Nanobody variants against a MoaD/ThiS family protein

The target is a MoaD/ThiS family protein from Bacillota: MQVRVKPVSYLKKYLPEGEKVMVKELTAPVTVAELLALCGFPEELQPLVTVNGRRKKLDYRVADGDEILIAPPAAGG

The starting nanobody, numbered sequentially rather than by an antibody scheme, is: QVQLQESGGGLVQPGGSLRLSCAASGTTISTNGMGWYRQAPGKERELVASILSSGEKNYAESVEGRFTISRDNVKNTLYLQMNSLKPEDTAMYYCRDFITRSWGQGTQVTVSS

All structures and binding outcomes here are computed predictions, not measurements.

The first variant, I99H, replaces an isoleucine in the binder's CDR3, whose contacts are unknown because the starting design cannot be placed reliably on the target. Our calculations indicate that I99H favors complex formation, and it becomes the incumbent. His99 makes no persistent contact with the target, so the contacts do not explain the gain.

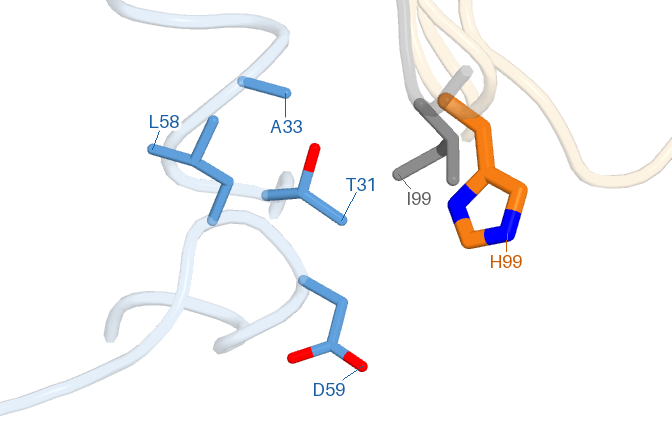
I99H near target Thr31, Ala33, Leu58 and Asp59, with the old side chain gray, the new one orange and target residues blue. Each close-up shows one of several predicted models, with close polar atoms joined by dashes; only those that persist from model to model count as bonds in the text.

R101V alters CDR3 Arg101, which hydrogen-bonds to the backbone of target Glu43 and Leu45 and rests against target Leu58. The model says the interface is about as strong as before, and the incumbent stays. Val101 only grazes target Glu43 and Gln46. Contacts with Glu43 are reshuffled: binder Arg45 gains a salt bridge and Trp103 a hydrogen bond, while Tyr37 loses its hydrogen bond and packing and Arg96 its bond to the backbone. These exchanges may roughly cancel.

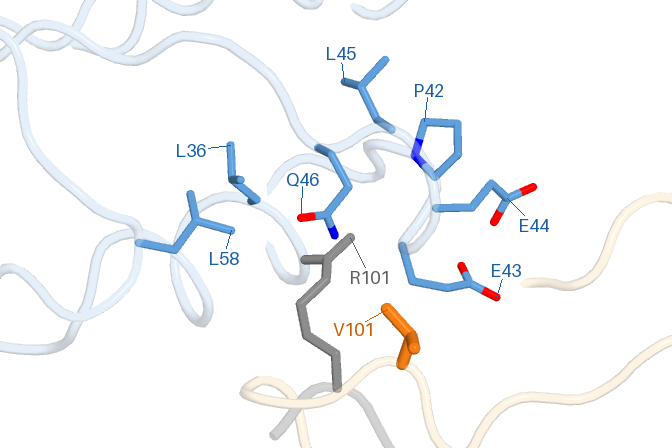
R101V with target Leu36, Pro42 to Gln46, and Leu58.

R96A truncates CDR3 Arg96, which lies against target Glu43, forms a salt bridge with it and hydrogen-bonds to its backbone. Predicted binding after R96A is reduced, and the mutation is dropped. Ala96 has no lasting target contact, and binder Tyr37 also lets go of Glu43. Binder Gly33 and Leu52 gain contacts with target Glu34, but these apparently cannot replace a long, cationic side chain at the acidic loop.

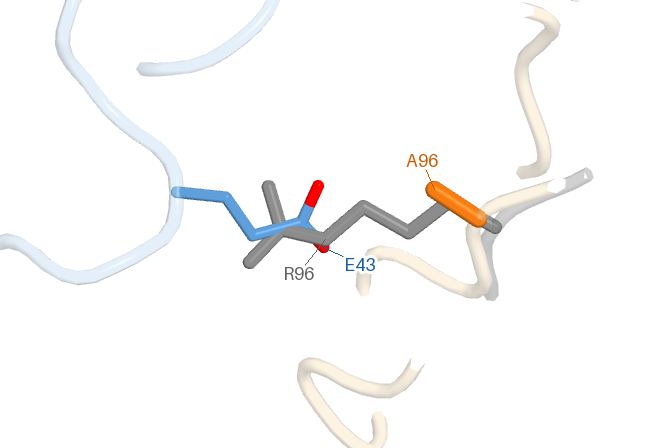
R96A with target Glu43.

E56D shortens CDR2 Glu56, which sits against target Thr27 and hydrogen-bonds to its side chain and backbone. Our calculations indicate that E56D strongly favors complex formation, and it joins His99 in the incumbent. Asp56 keeps those interactions and also meets target Leu26. Binder Ser54 now touches target Ala28, and binder Gly33 and Leu52 engage target Glu34, through a backbone hydrogen bond and packing respectively. Lost are the Tyr37 hydrogen bond and Arg96 salt bridge to target Glu43, and the contact of Leu52 with target Leu38. One methylene fewer probably lets CDR2 settle closer while preserving the carboxylate's hydrogen bonds.

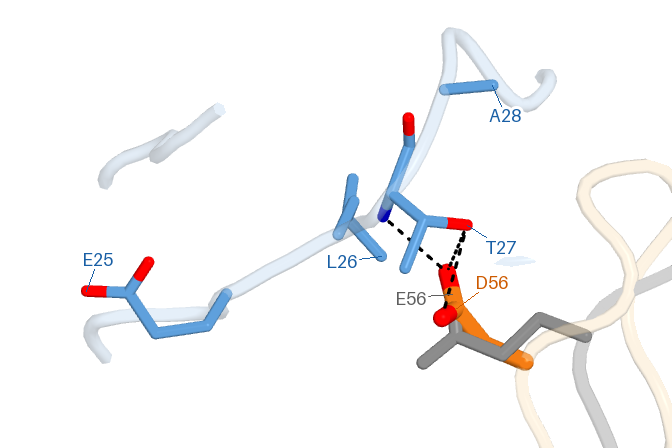
E56D with target Glu25, Leu26, Thr27 and Ala28.

G33D adds a side chain to CDR1 Gly33, whose backbone hydrogen-bonds to Glu34 in a target helix. The model says G33D greatly weakens the interface, and it is not retained. No reliable binding mode emerges. Aspartate would bring both bulk and negative charge close to the target glutamate, and either could disrupt the backbone contact.

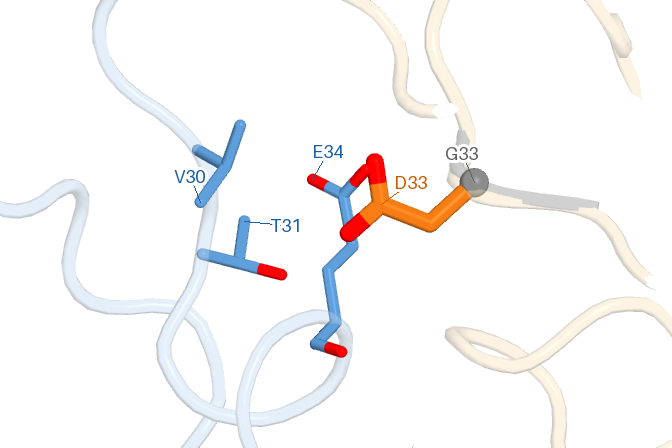
G33D laid onto the incumbent's pose, with target Val30, Thr31 and Glu34.

H99D changes CDR3 His99, which has no persistent target partner. Predicted binding after H99D is sharply reduced, so the incumbent stands. The variant cannot be placed with confidence. Repulsion from nearby target Glu34 may contribute in this sequence background, although no contacts are available to confirm it.

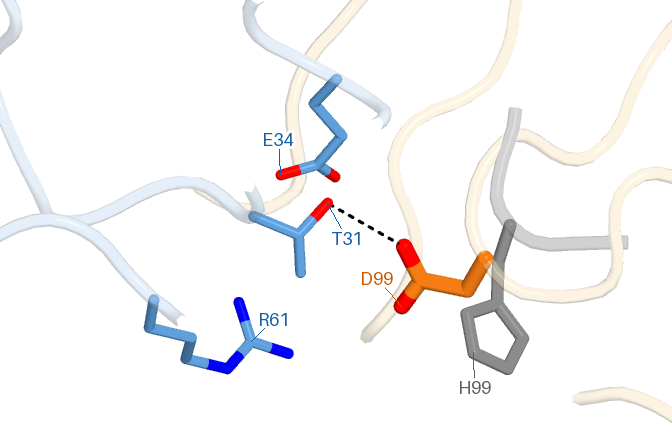
H99D with target Thr31, Glu34 and Arg61.

N58S/H99D pairs the same mutation with a change at binder Asn58 in CDR2, which leans on target Leu38. Our calculations indicate that the pair favors complex formation, and both mutations enter the incumbent alongside Asp56. Ser58 only brushes Leu38. Asp99 hydrogen-bonds to target Thr31 and lies against target Glu34 despite their like charges. Binder Arg45 gains a salt bridge with target Glu43, while binder Leu52 leaves Glu34. Since H99D alone fares so poorly, Ser58 evidently makes Asp99 acceptable, perhaps because its smaller size lets the binder shift until the aspartate finds a partner. N58S is not tested alone.

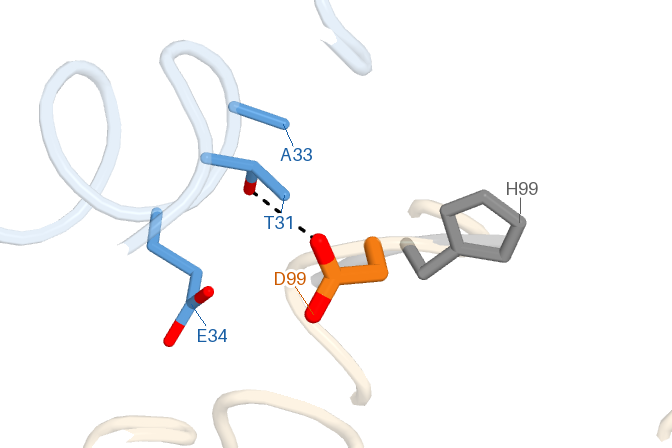
The H99D mutation of N58S/H99D, with target Thr31, Ala33 and Glu34.

G33N places a neutral amide at binder Gly33, whose backbone bonds to target Glu34. The model says G33N weakens the interface severely, and glycine is kept. The predicted placement becomes unreliable. Asparagine resembles aspartate in size but lacks its charge, which points to crowding or an altered backbone conformation as the shared problem.

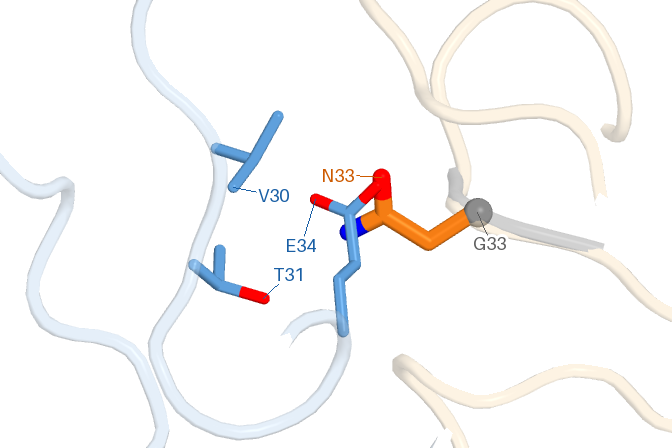
G33N laid onto the incumbent's pose, with target Val30, Thr31 and Glu34.

N32H/S50T enlarges two peripheral binder residues: CDR1 Asn32 grazes target Glu34, and CDR2 Ser50 grazes target Leu38. Predicted binding after the pair is reduced, and neither is adopted. His32 and Thr50 touch the same partners just as lightly, while the salt bridge from binder Arg45 to target Glu43 disappears. A small shift of the binder may be responsible, but it cannot be assigned to either mutation.

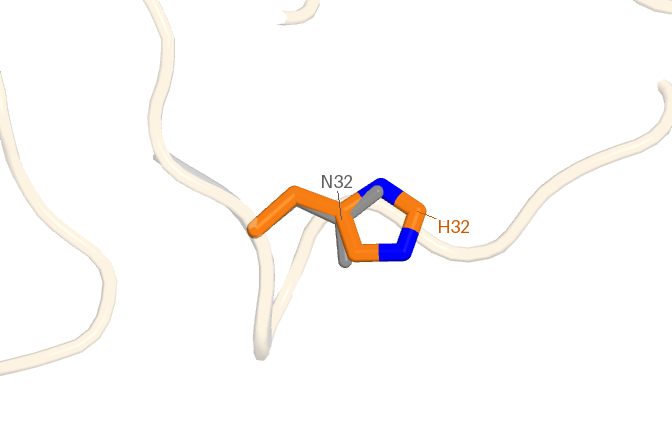
The N32H mutation of N32H/S50T, with no target residue close enough to be drawn.

S58I/F98L changes binder Ser58, in light contact with target Leu38, and CDR3 Phe98, which lies across Glu34 and Ala37 of the target helix. Our calculations indicate that the pair strongly disfavors complex formation, and the incumbent is unchanged. No dependable pose remains. Branched isoleucine could crowd a site where serine fits, and leucine could cover the helix less well than a flat ring; the two effects are not separated.

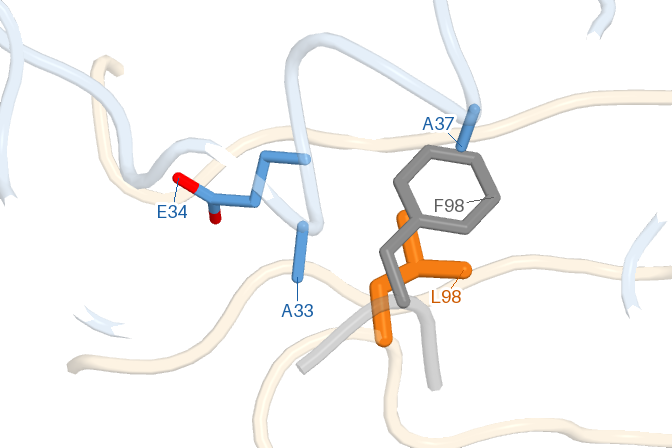
The F98L mutation of S58I/F98L, with target Ala33, Glu34 and Ala37.

G33M puts a flexible, hydrophobic side chain at binder Gly33, the backbone partner of target Glu34. The model says G33M greatly weakens the interface, and it is set aside. The binder again lacks a well-defined placement. With acidic, neutral polar and nonpolar replacements all faring alike, the likeliest explanation is that this close approach to the helix leaves little room for a side chain.

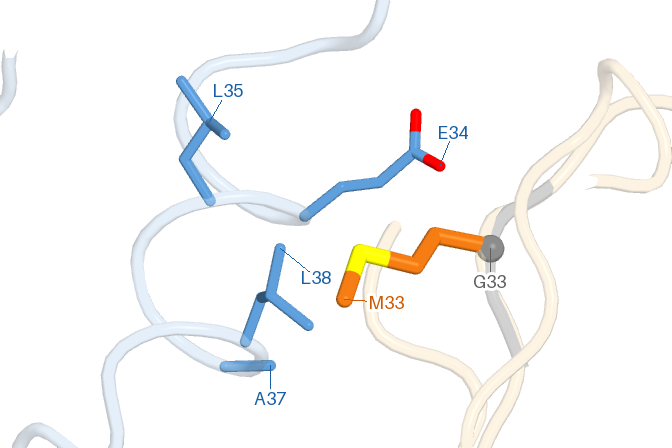
G33M laid onto the incumbent's pose, with target Glu34, Leu35, Ala37 and Leu38.

L52Y alters CDR2 Leu52, which makes a hydrophobic contact with target Val30. Predicted binding after L52Y is much reduced, and leucine stays. The model cannot settle on a complex. Tyrosine's larger, rigid ring and polar hydroxyl probably fit poorly in the space that leucine fills.

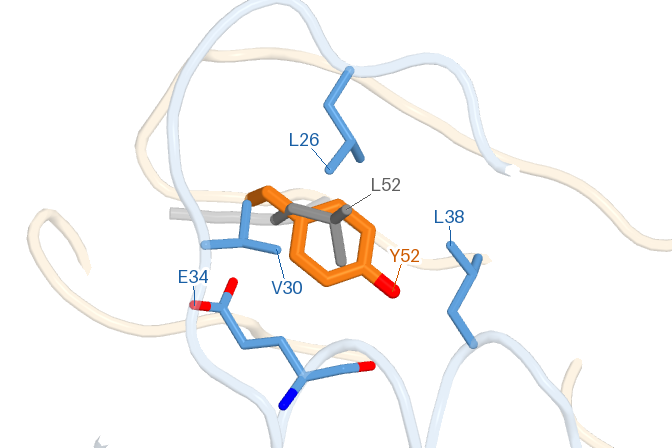
L52Y laid onto the incumbent's pose, with target Leu26, Val30, Glu34 and Leu38.

F98Q/D99F changes adjacent CDR3 residues. Phe98 covers target Glu34 and Ala37, while Asp99 hydrogen-bonds to target Thr31 and abuts Glu34. Our calculations indicate that the pair heavily disfavors complex formation, and it is discarded. No trustworthy pose is obtained. Moving the ring along by one position removes a like-charge pairing, but gives up both the aromatic packing at 98 and the side-chain hydrogen bond at 99; either loss could matter.

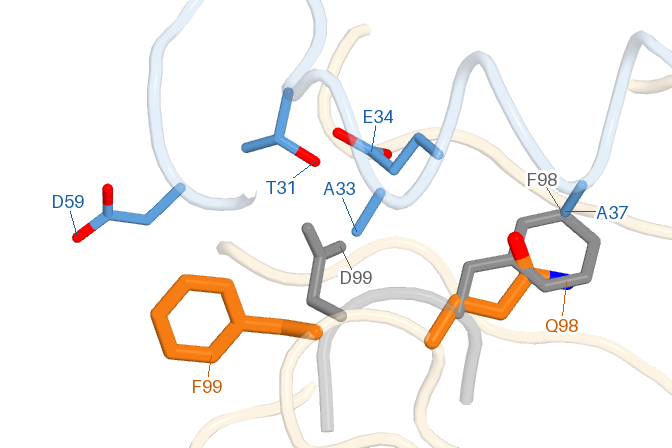
F98Q/D99F with target Thr31, Ala33, Glu34, Ala37 and Asp59.

S54M/D56N alters CDR2, where Ser54 rests on target Ala28 and Asp56 contacts target Leu26 and hydrogen-bonds to target Thr27. The model says the pair weakens the interface drastically, so the incumbent remains. The binding mode becomes uncertain. Methionine may be too long beside Ala28, and asparagine swaps a charged acceptor for a neutral amide that may hold Thr27 less well. Either or both could be responsible.

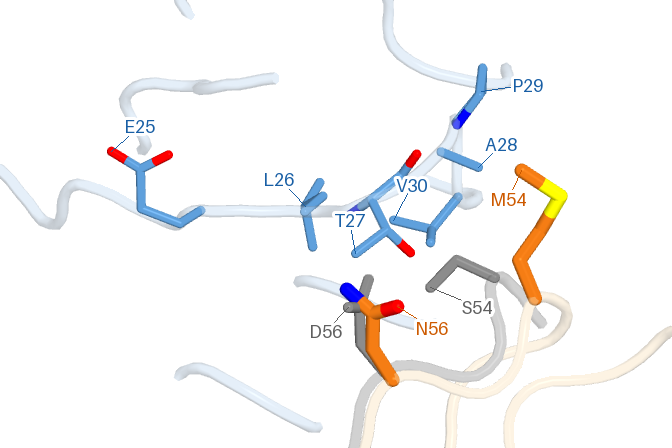
S54M/D56N laid onto the incumbent's pose, with target Glu25 to Val30.

S53E/F98S changes CDR2 Ser53, which hydrogen-bonds to target Glu34 through both backbone and side chain and also bonds to target Arg61, together with binder Phe98, which covers target Glu34 and Ala37. Predicted binding after the pair is sharply reduced, and neither mutation is kept. No credible placement is found. Glutamate could in principle pair with Arg61, but it is long and would approach acidic Glu34, while serine at 98 leaves the helix uncovered. Their contributions are unresolved.

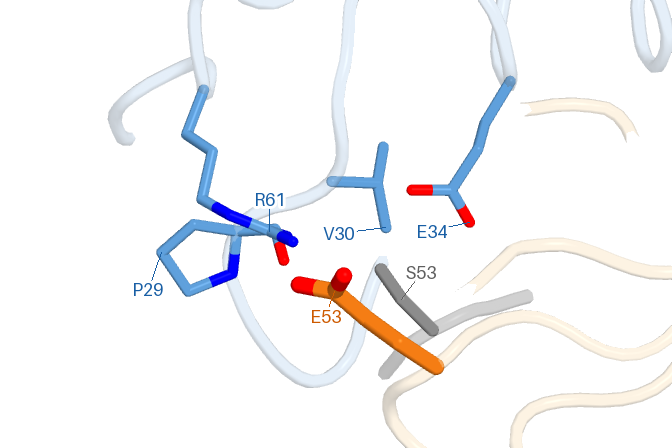
The S53E mutation laid onto the incumbent's pose, with target Pro29, Val30, Glu34 and Arg61.

L52R introduces a positive charge at binder Leu52, the partner of target Val30. Our calculations indicate that L52R strongly disfavors complex formation, and it is not carried forward. The pose is again undetermined, despite the prospect of pairing with nearby target Glu34. Arginine, like tyrosine, is larger and more polar than leucine, suggesting that this site prefers a compact aliphatic group.

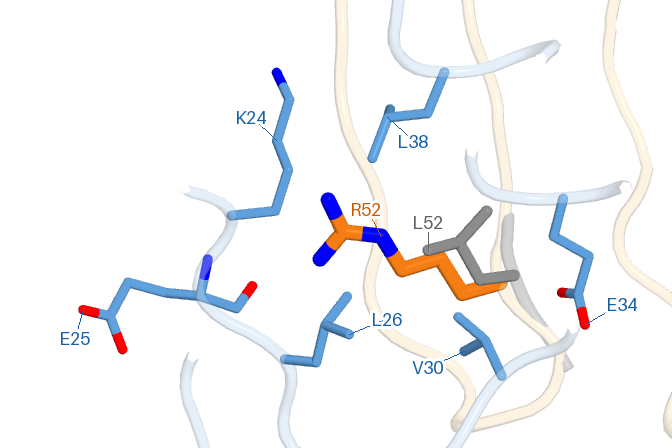
L52R laid onto the incumbent's pose, with target Lys24, Glu25, Leu26, Val30, Glu34 and Leu38.

S53N replaces binder Ser53, which links target Glu34 and Arg61 through hydrogen bonds. The model says S53N greatly weakens the interface, and serine is retained. The complex can no longer be modelled with confidence. Asparagine can both donate and accept hydrogen bonds, so the small size and geometry of the serine hydroxyl probably matter more than polarity alone, consistent with the earlier Glu53 variant.

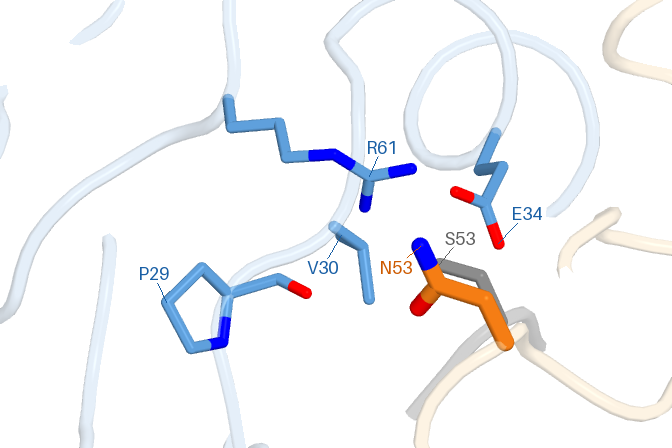
S53N laid onto the incumbent's pose, with target Pro29, Val30, Glu34 and Arg61.

The best design overall is the N58S/H99D variant, which differs from the start by E56D/N58S/I99D. Its interface is confidently modelled, and its predicted binding is far better than that of the start.

Its sequence is: QVQLQESGGGLVQPGGSLRLSCAASGTTISTNGMGWYRQAPGKERELVASILSSGDKSYAESVEGRFTISRDNVKNTLYLQMNSLKPEDTAMYYCRDFDTRSWGQGTQVTVSS

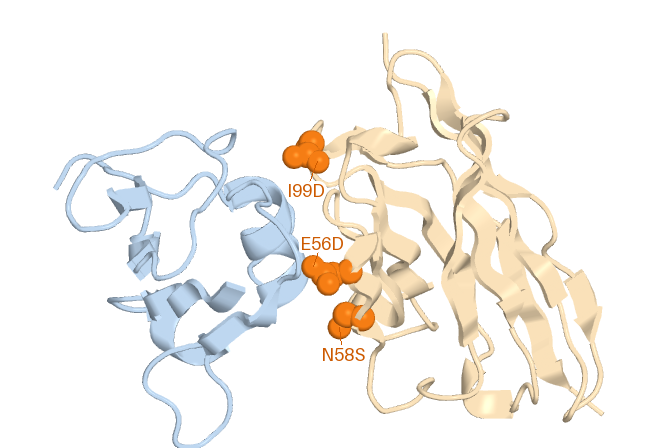
The whole final complex, with the target pale blue, the binder pale orange and side chains that differ from the start as orange spheres.

Around target Glu34, the predictions favor small binder residues that allow close hydrogen bonding: glycine at 33 and serine at 53, the latter also reaching target Arg61. Along target Leu26 to Val30, they favor a short carboxylate at binder position 56 to hold Thr27 and a compact hydrophobe, Leu52, against Val30. Binder Ser54 on target Ala28 and Phe98 on the target helix appear worth keeping, although both are changed only in pairs. Asp99, bonded to target Thr31, is favored only together with Ser58.

At target Glu43, the predictions favor a long basic residue at binder position 96, supported by framework Tyr37, Arg45 and Trp103. Binder Arg101 bonds to the same loop but can give way to valine at little predicted cost. The changes to avoid are adding a side chain at 33, enlarging 53, placing a large or charged residue at 52, truncating Arg96, and introducing Asp99 while Asn58 remains.